# Fitting a minibinder to a bacterial Rrf2 regulator

A tryptophan sits on a loop at our site on a bacterial Rrf2 family transcriptional regulator, near helices bearing leucines and arginines. Our binder is an 89-residue helical miniprotein.

Target: MKINTRVRYAVRMMADIASHASRGPVPLREVAERQGISRLYLSQLAAPLRNAGLLRSVWGNKGGYLTTRPPKEITLLEIIEAVDGPVSVLDCVIDPALCDRSESCPALEVWRDINAAIVRILERHTLEDLVRPSADAGAPAPSVCIQPKIVGA

Starting binder: SKMMKKLQKMRKEMQKAAESGQVSSKTIKRLGKKLKKLFKYILKEAKKSGDPKYDEAIKIIESLLKNFDAEDAMEGLLYVMEKLSEAEN

Structure prediction before any mutation:
Amino acid sequence: MKINTRVRYAVRMMADIASHASRGPVPLREVAERQGISRLYLSQLAAPLRNAGLLRSVWGNKGGYLTTRPPKEITLLEIIEAVDGPVSVLDCVIDPALCDRSESCPALEVWRDINAAIVRILERHTLEDLVRPSADAGAPAPSVCIQPKIVGA
Amino acid sequence: SKMMKKLQKMRKEMQKAAESGQVSSKTIKRLGKKLKKLFKYILKEAKKSGDPKYDEAIKIIESLLKNFDAEDAMEGLLYVMEKLSEAEN
């Protein structure tokens, strides 16, 4: 499993929009400025997030993006799968036919158990966990991903 | 449709350009020029049809072309594609 750039930026985008939605639709220009992510990249993430039913858009002068459900109802799993596909620690966990040894692999059940544990953690965490408990303007910058990218090598 | 195929191709090109998460102003300007030409083409074809089902897509495109900004247009591409898809359903 990889928490790659697409996943990190999608999570930060969703959290930023949720944090600022009280004043109406959130323009991507503002998300880009706050998060340091290009508007072009954010617009490319918006499509799969909309297709997954997590964002909706409003056209016009006061347009922008809103989450489709309250932050507490949007899981990290939903966000990750929308932009990066099903969570998988190994290809053979998702599709055993990709591995010639899947029927006799003694480690396969261990990998499945690890994968299921990751999925359960991602299902327990919601966008609400990433939005500051206090919505006051004096709060520090929104949570950023502080974990380094984990490189499978 | 031919209009939707061209829009989808443009969207794919924008995805490739955005892979790094940071996109140069030179790349934005180049993609903006391509998108402006595509919007002019779509506008011409939609108006030529005379079909009122394209009216919303036409309004969006006219707005984007009036004070053209490349980043606004790239964001607007999703709205144009949505309205054209609805019109062709």
């Amino acid at each position: 499993m990889k928490i790659n750039t697409r996943v990190r930026y999608a999570v930060r985008m969703m959290a930023d929009i949720a944090s600022h939605a009280s004043r109406g639709p959130v323009p991507l220009r503002e998300v880009a400025e706050r998060q340091g992510i290009s508007r072009l990249y954010l617009s490319q993430l918006a499509a799969p997030l909309r297709n997954a039913g997590l964002l909706r858009s409003v056209w016009g002068n006061k347009g922008g993006y809103l989450t489709t459900r309250p932050p507490k109802e949007i899981t990290l799993l939903e966000i990750i799968e929308a932009v990066d596909g099903p969570v998988s620690v190994l290809d053979c966990v998702i599709d055993p036919a990709l591995c010639d040894r899947s029927e006799s692999c003694p480690a396969l059940e261990v990998w499945r158990d690890i994968n299921a544990a990751i999925v359960r953690i991602l299902e327990r965490h919601t966008l609400e966990d990433l939005v500051r408990p206090s919505a006051d303007a004096g709060a520090p910058a929104p949570s950023v991903c502080i974990q380094p990218k984990i490189v499978g090598a | 449709s031919k209009m939707m195929k061209k829009l989808q191709k443009m969207r794919k090109e924008m995805q490739k350009a955005a892979e790094s998460g940071q996109v140069s102003s030179k790349t934005i300007k180049r993609l903006g020029k391509k998108l402006k030409k595509l919007f002019k083409y779509i506008l011409k074809e939609a108006k030529k049809s005379g079909d009122p089902k394209y009216d919303e897509a036409i309004k969006i495109i006219e707005s984007l072309l009036k004070n053209f900004d490349a980043e606004d247009a790239m964001e607007g591409l999703l709205y144009v594609m949505e309205k054209l898809s609805e019109a062709e359903n």

Every structure and outcome here is computed, with no affinity measurement behind it. Each mutant is compared with the reference, the best design so far. Substitutions are always in the binder, and target residues are marked as such.

## Lysines in place of Tyr79 and Glu82

Problem: On helix 4, Tyr79 lies against target Ser57, Val58 and Trp59, hydrogen-bonding to the Val58 backbone, while Glu82 pairs with target Arg50. How does predicted affinity change with lysine at both?

Solution: It falls, and no reliable pose emerges. Positive charges near target Arg50 probably meet repulsion.

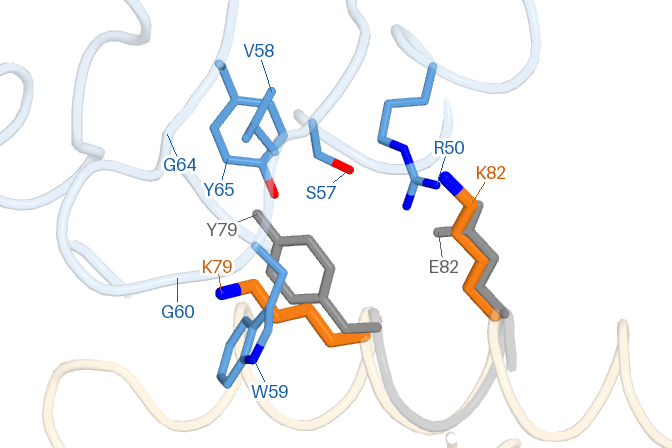
Lysines 79 and 82, overlaid on the reference pose near target Arg50 and Trp59, with old side chains gray, new ones orange and target residues blue. The close-ups each come from a single predicted structure, whose polar contacts are dashed; a bond that most other predictions lack is treated as absent in the text.

## Isoleucine in place of Glu75

Problem: Glu75, on helix 4, touches target Leu28 and pairs with target Arg39. Isoleucine here would impair predicted recognition. True?

Solution: True, and the pose becomes uncertain. Isoleucine cannot form a salt bridge, which likely explains the loss.

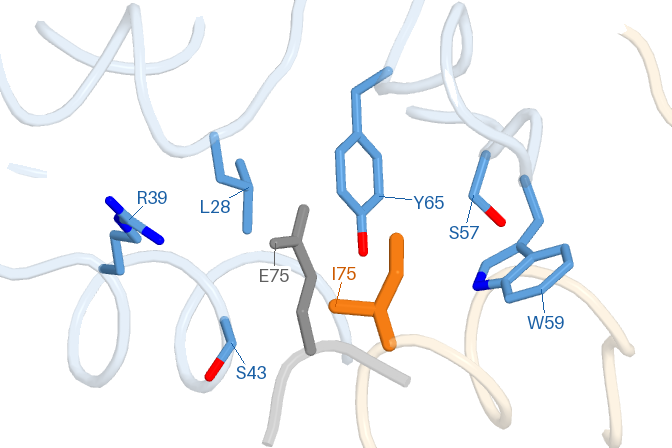
Isoleucine 75 near target Leu28 and Arg39.

## Threonine in place of Val23, isoleucine in place of Met74

Problem: Val23, in a loop, and Met74, on helix 4, both touch target Leu40. Is this mutant a gain or a loss?

Solution: Seemingly a gain in predicted binding, and our new reference. Thr23 meets target Ser38 and hydrogen-bonds to the backbone of target Gly152 and Ala153. Ile74 keeps target Leu40, joined by binder Ile28 and Leu31, while binder Glu19 pairs with target Arg6. Better enclosure of the leucine may help, though neither substitution is tested alone.

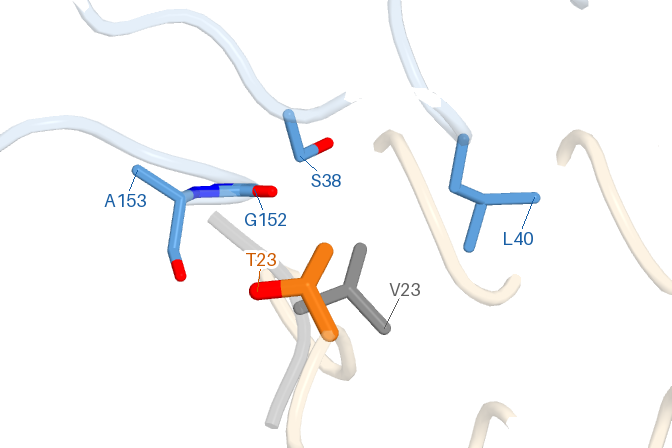
Threonine 23 with target Ser38, Leu40, Gly152 and Ala153.

## Arginine in place of Ala18, proline in place of Glu75

Problem: Ala18, on helix 1, rests on target Leu40 and Tyr41; Glu75 pairs with target Arg39. What happens to predicted affinity?

Solution: It falls sharply, leaving no dependable pose. Arginine may crowd the contact, while proline removes a charge and may distort helix 4.

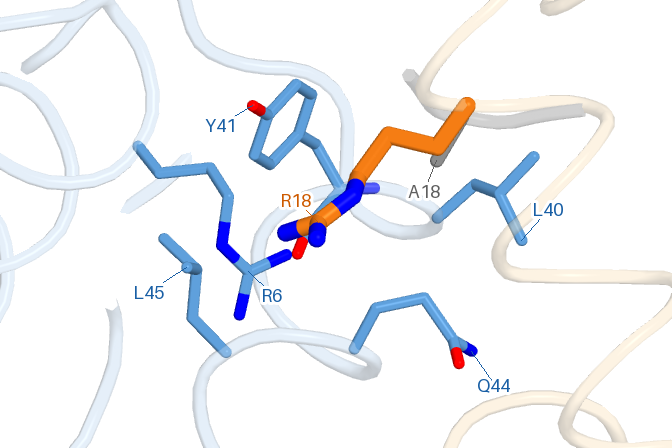
Arginine 18, overlaid on the reference pose near target Leu40 and Tyr41.

## Glutamine in place of Arg11, aspartate in place of Glu82

Problem: Arg11, on helix 1, grazes target Gln44, Ala47 and Pro48; Glu82 now hydrogen-bonds to target Ser57. These substitutions would impair predicted recognition. True?

Solution: Not true; it improves, and both are carried forward. Gln11 hydrogen-bonds to target Gln44, and Asp82 pairs with target Arg50. Either contact could contribute, as could shedding positive charge.

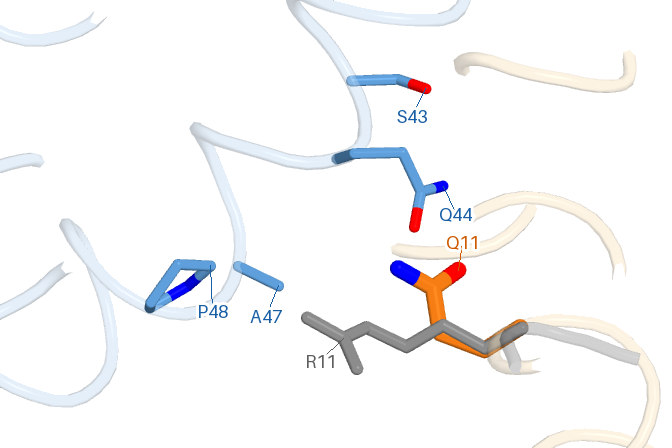
Glutamine 11 near target Gln44, Ala47 and Pro48.

## Glycine in place of Ala18, lysine in place of Tyr79

Problem: Ala18 touches target Leu40, Tyr41 and Gln44; Tyr79 covers target Ser57 through Trp59. Gain or loss, in your view?

Solution: A large predicted loss, without a trustworthy pose. Glycine gives up a methyl group and helix stability, and lysine again brings positive charge toward target Arg50; either may be responsible.

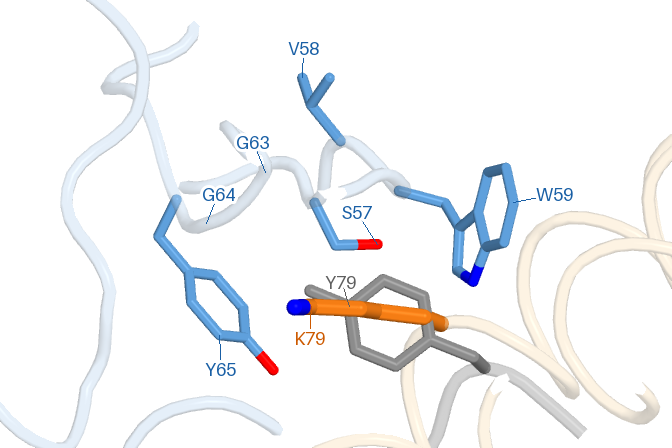
Lysine 79 near target Ser57, Val58 and Trp59.

## Serine in place of Ala17, tyrosine in place of Ala18

Problem: Ala17 only brushes target Leu40, while Ala18 sits against it. How does predicted affinity respond?

Solution: It drops steeply. Ser17 makes no lasting contact. Tyr18 keeps alanine's partners, but despite new contacts on helix 4, binder Glu19 loses target Arg6 and binder Ile28 loses target Leu40. The bulky ring may shift the binder.

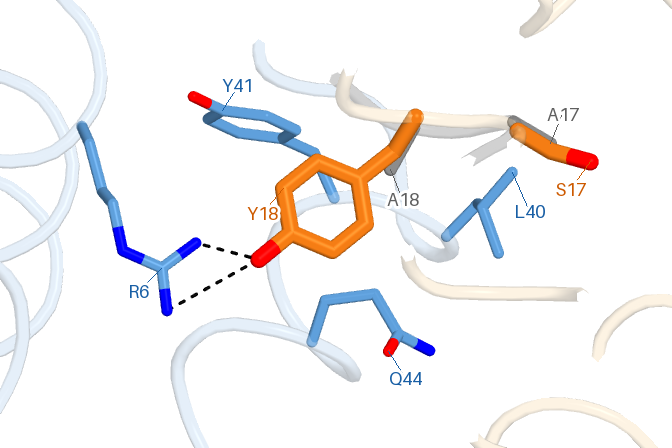
Tyrosine 18 and serine 17 near target Leu40, Tyr41 and Gln44.

## Glutamates in place of Gln11 and Leu31

Problem: Gln11 hydrogen-bonds to target Gln44; Leu31, on helix 2, touches target Leu40. Two glutamates would impair predicted recognition. True?

Solution: True, severely, and no pose is convincing. Even on an arginine-rich target, burying a charge against leucine is probably costly.

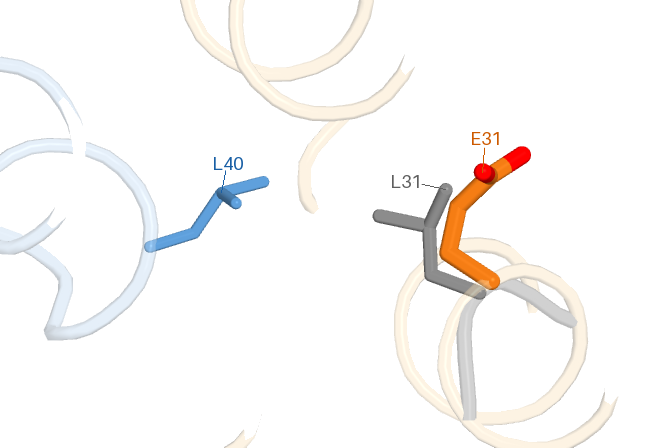
Glutamate 31, overlaid on the reference pose beside target Leu40.

## Valine in place of Tyr79

Problem: Tyr79 spans target Ser57 through Trp59. Would you call valine a gain or a loss?

Solution: A predicted loss. Val79 scarcely reaches target Ser57, and the backbone hydrogen bond disappears. Valine apparently offers nothing to replace the lost contacts.

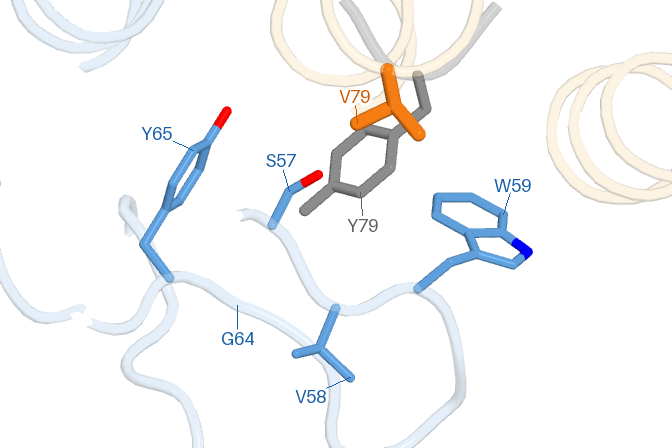
Valine 79 near target Ser57, Val58 and Trp59.

## Arginine in place of Gln15, valine in place of Tyr79

Problem: Gln15, on helix 1, has a backbone hydrogen bond with target Gln44; Tyr79 still lies along target Ser57 through Trp59. Describe the change in predicted affinity.

Solution: It falls. Val79 touches target Trp59, and Arg15 approaches the like-charged target Arg6. Repulsion is plausible, but valine alone already produces a loss.

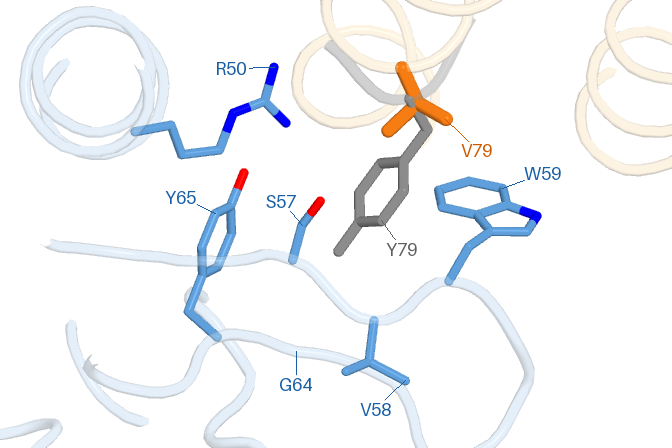
Valine 79 near target Arg50, Ser57 and Trp59.

## Arginine in place of Lys36

Problem: Lys36, on helix 2, has no persistent target contact. Arginine would impair predicted recognition. True?

Solution: Not true; it stays about steady, and the reference stands. Arg36 keeps the charge and likewise stays clear of the target.

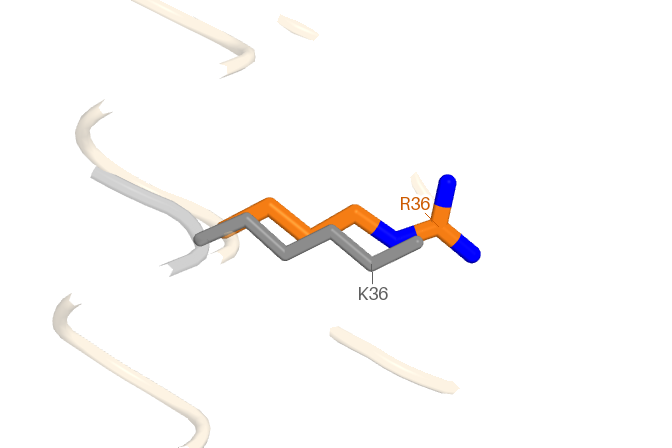
Arginine 36, with no target residue close enough to draw.

## Lysine in place of Leu64

Problem: Leu64, on helix 3, leans on target Trp59. Is lysine a gain or a loss?

Solution: A large predicted loss, with no settled pose. This single substitution suggests that the indole ring needs a nonpolar neighbor here.

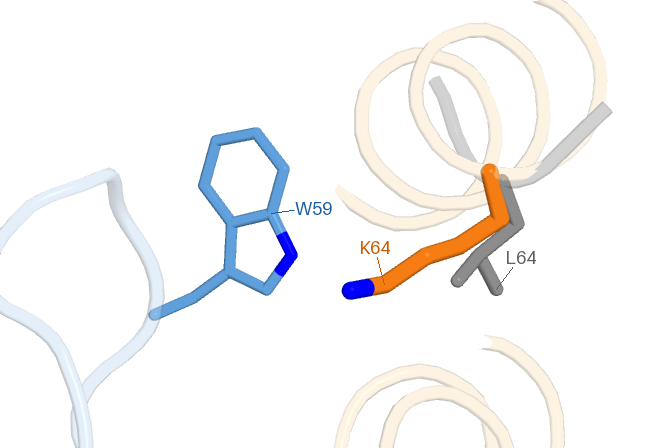
Lysine 64 beside target Trp59.

## Tryptophans in place of Glu71 and Asp72

Problem: Both helix 4 acids form salt bridges with target Arg39. Where does predicted affinity go?

Solution: Far down. Trp71 touches target Arg39 and Leu40, and Trp72 touches target Gly63, while helix 1 loses contacts with target Leu40 and Tyr41. Aromatic bulk seems a poor exchange for paired charges.

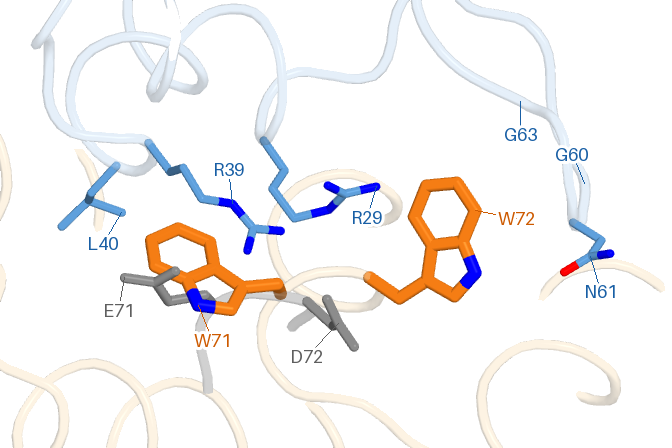
Tryptophans 71 and 72 near target Arg39, Leu40 and Gly63.

## Tyrosine in place of Gln15

Problem: Gln15 has its backbone hydrogen bond with target Gln44. Tyrosine would impair predicted recognition. True?

Solution: Not true; it barely moves, so the reference stays. Tyr15 rests on target Gln44. Binder Glu19 gains a hydrogen bond to target Tyr41 as binder Gln11 loses its own, perhaps an even trade.

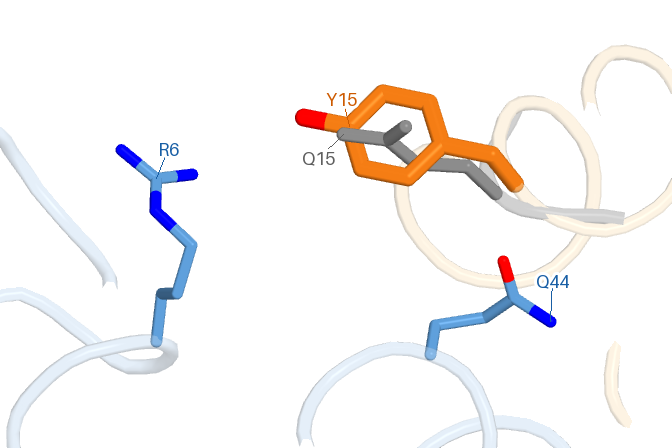
Tyrosine 15 near target Arg6 and Gln44.

## Leucine in place of Asp72, lysine in place of Leu78

Problem: Asp72 pairs with target Arg39; Leu78, also on helix 4, touches target Ala47 and Arg50. Gain or loss?

Solution: A heavy predicted loss, and the pose is unresolved. Removing a salt bridge and setting lysine beside arginine could both hurt.

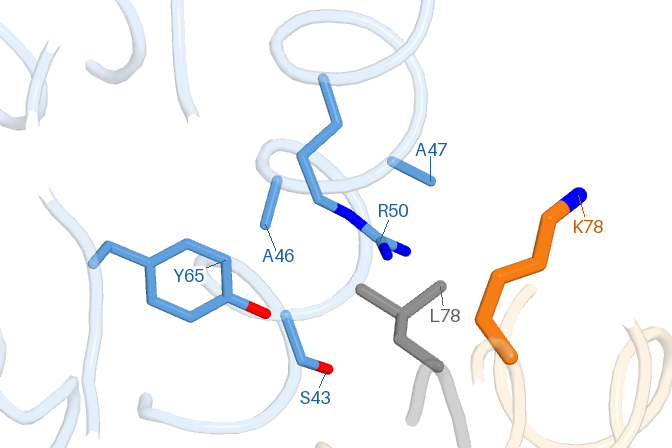
Lysine 78 near target Ala46, Ala47 and Arg50.

## Aspartate in place of Tyr79

Problem: Tyr79 covers target Ser57 through Trp59 and hydrogen-bonds to the backbone there. Describe the change in predicted affinity with aspartate.

Solution: It rises, giving a new reference. Asp79 pairs with target Arg50, hydrogen-bonds to target Ser57 and still touches target Trp59. These polar bonds apparently more than repay the lost ring, something neither valine nor lysine offers.

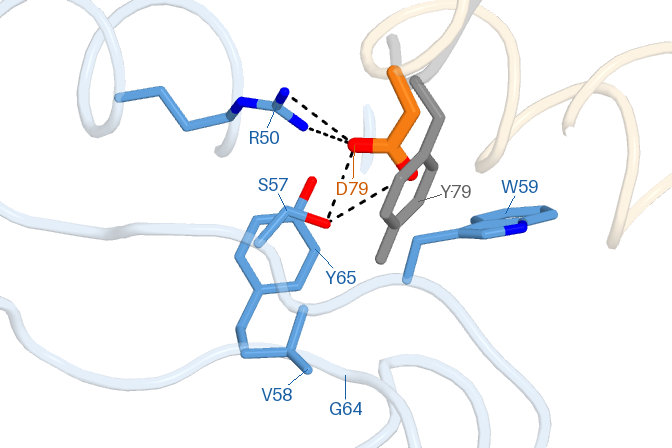
Aspartate 79 with target Arg50, Ser57 and Trp59.

## Isoleucine in place of Met14, tyrosine in place of Leu64

Problem: Met14, on helix 1, touches target Leu40; Leu64 touches target Trp59. This pair would impair predicted recognition. True?

Solution: True, greatly. Tyr64 keeps its partner, but Ile14 only skims target Leu40, binder Leu31 loses it, and binder Gln15 loses its hydrogen bond. Methionine's reach may matter, though tyrosine could share the blame.

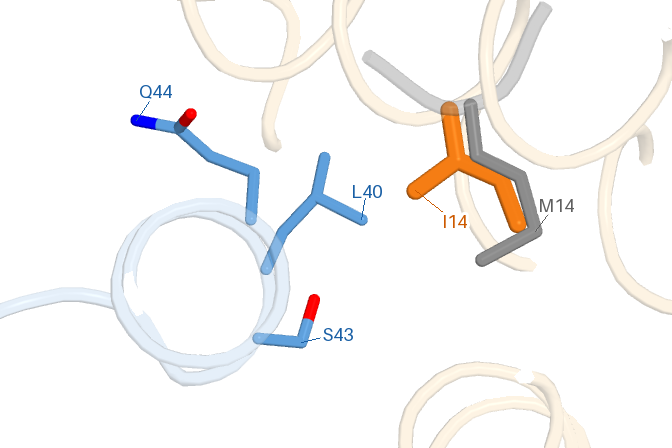
Isoleucine 14 near target Leu40, Ser43 and Gln44.

## Leucine in place of Gln15, asparagine in place of Ala18

Problem: Both original residues contact target Gln44, and Ala18 also touches target Leu40 and Tyr41. Which way does this mutant go?

Solution: Toward a large predicted loss. Leu15 touches target Gln44 and Asn18 hydrogen-bonds to it, but binder Gln11 loses its hydrogen bond and binder Glu19 its salt bridge. Asparagine may fit poorly in alanine's space.

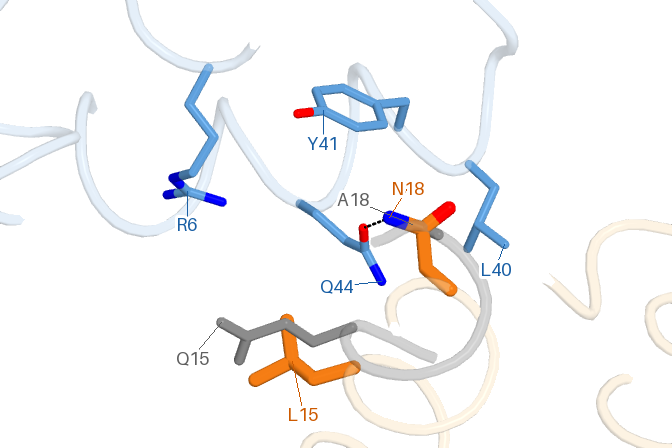
Asparagine 18 and leucine 15 near target Leu40, Tyr41 and Gln44.

## What this target wants

The best design carries Gln11, Thr23, Ile74, Asp79 and Asp82. Its modelled interface is confident, and its predicted binding is far better than the starting binder's.

Final binder: SKMMKKLQKMQKEMQKAAESGQTSSKTIKRLGKKLKKLFKYILKEAKKSGDPKYDEAIKIIESLLKNFDAEDAIEGLLDVMDKLSEAEN

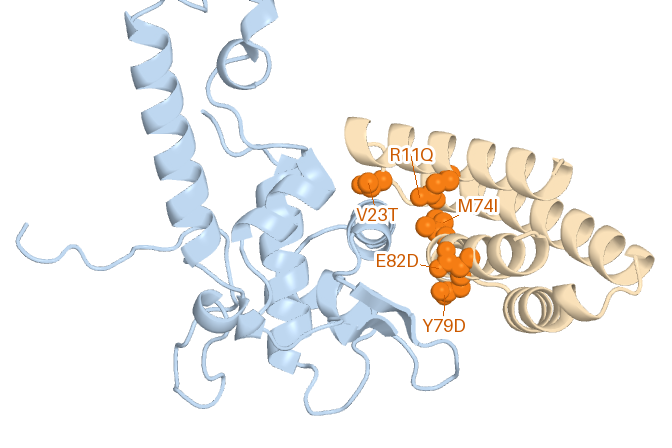
The final complex, with the target pale blue, the binder pale orange and substituted side chains as orange spheres.

The predictions favor nonpolar side chains around target Leu40, supplied by binder Met14, Ala18, Ile28, Leu31 and Ile74. Binder Ile60 and Leu64 do likewise for target Trp59, and Leu78 for target Ala46 and Ala47. Acids suit the target's arginines: binder Glu71, Asp72 and Glu75 for Arg39, Asp79 and Asp82 for Arg50, and Glu19 for Arg6. Neutral polar residues complete the interface, with binder Gln11 and Gln15 at target Gln44 and Thr23 at target Ser38.

The predictions disfavor charges in the nonpolar contacts, positive residues beside target arginines, and hydrophobic replacements for the paired acids. Alanine looks safest at binder position 18, although every alternative there comes with a second substitution.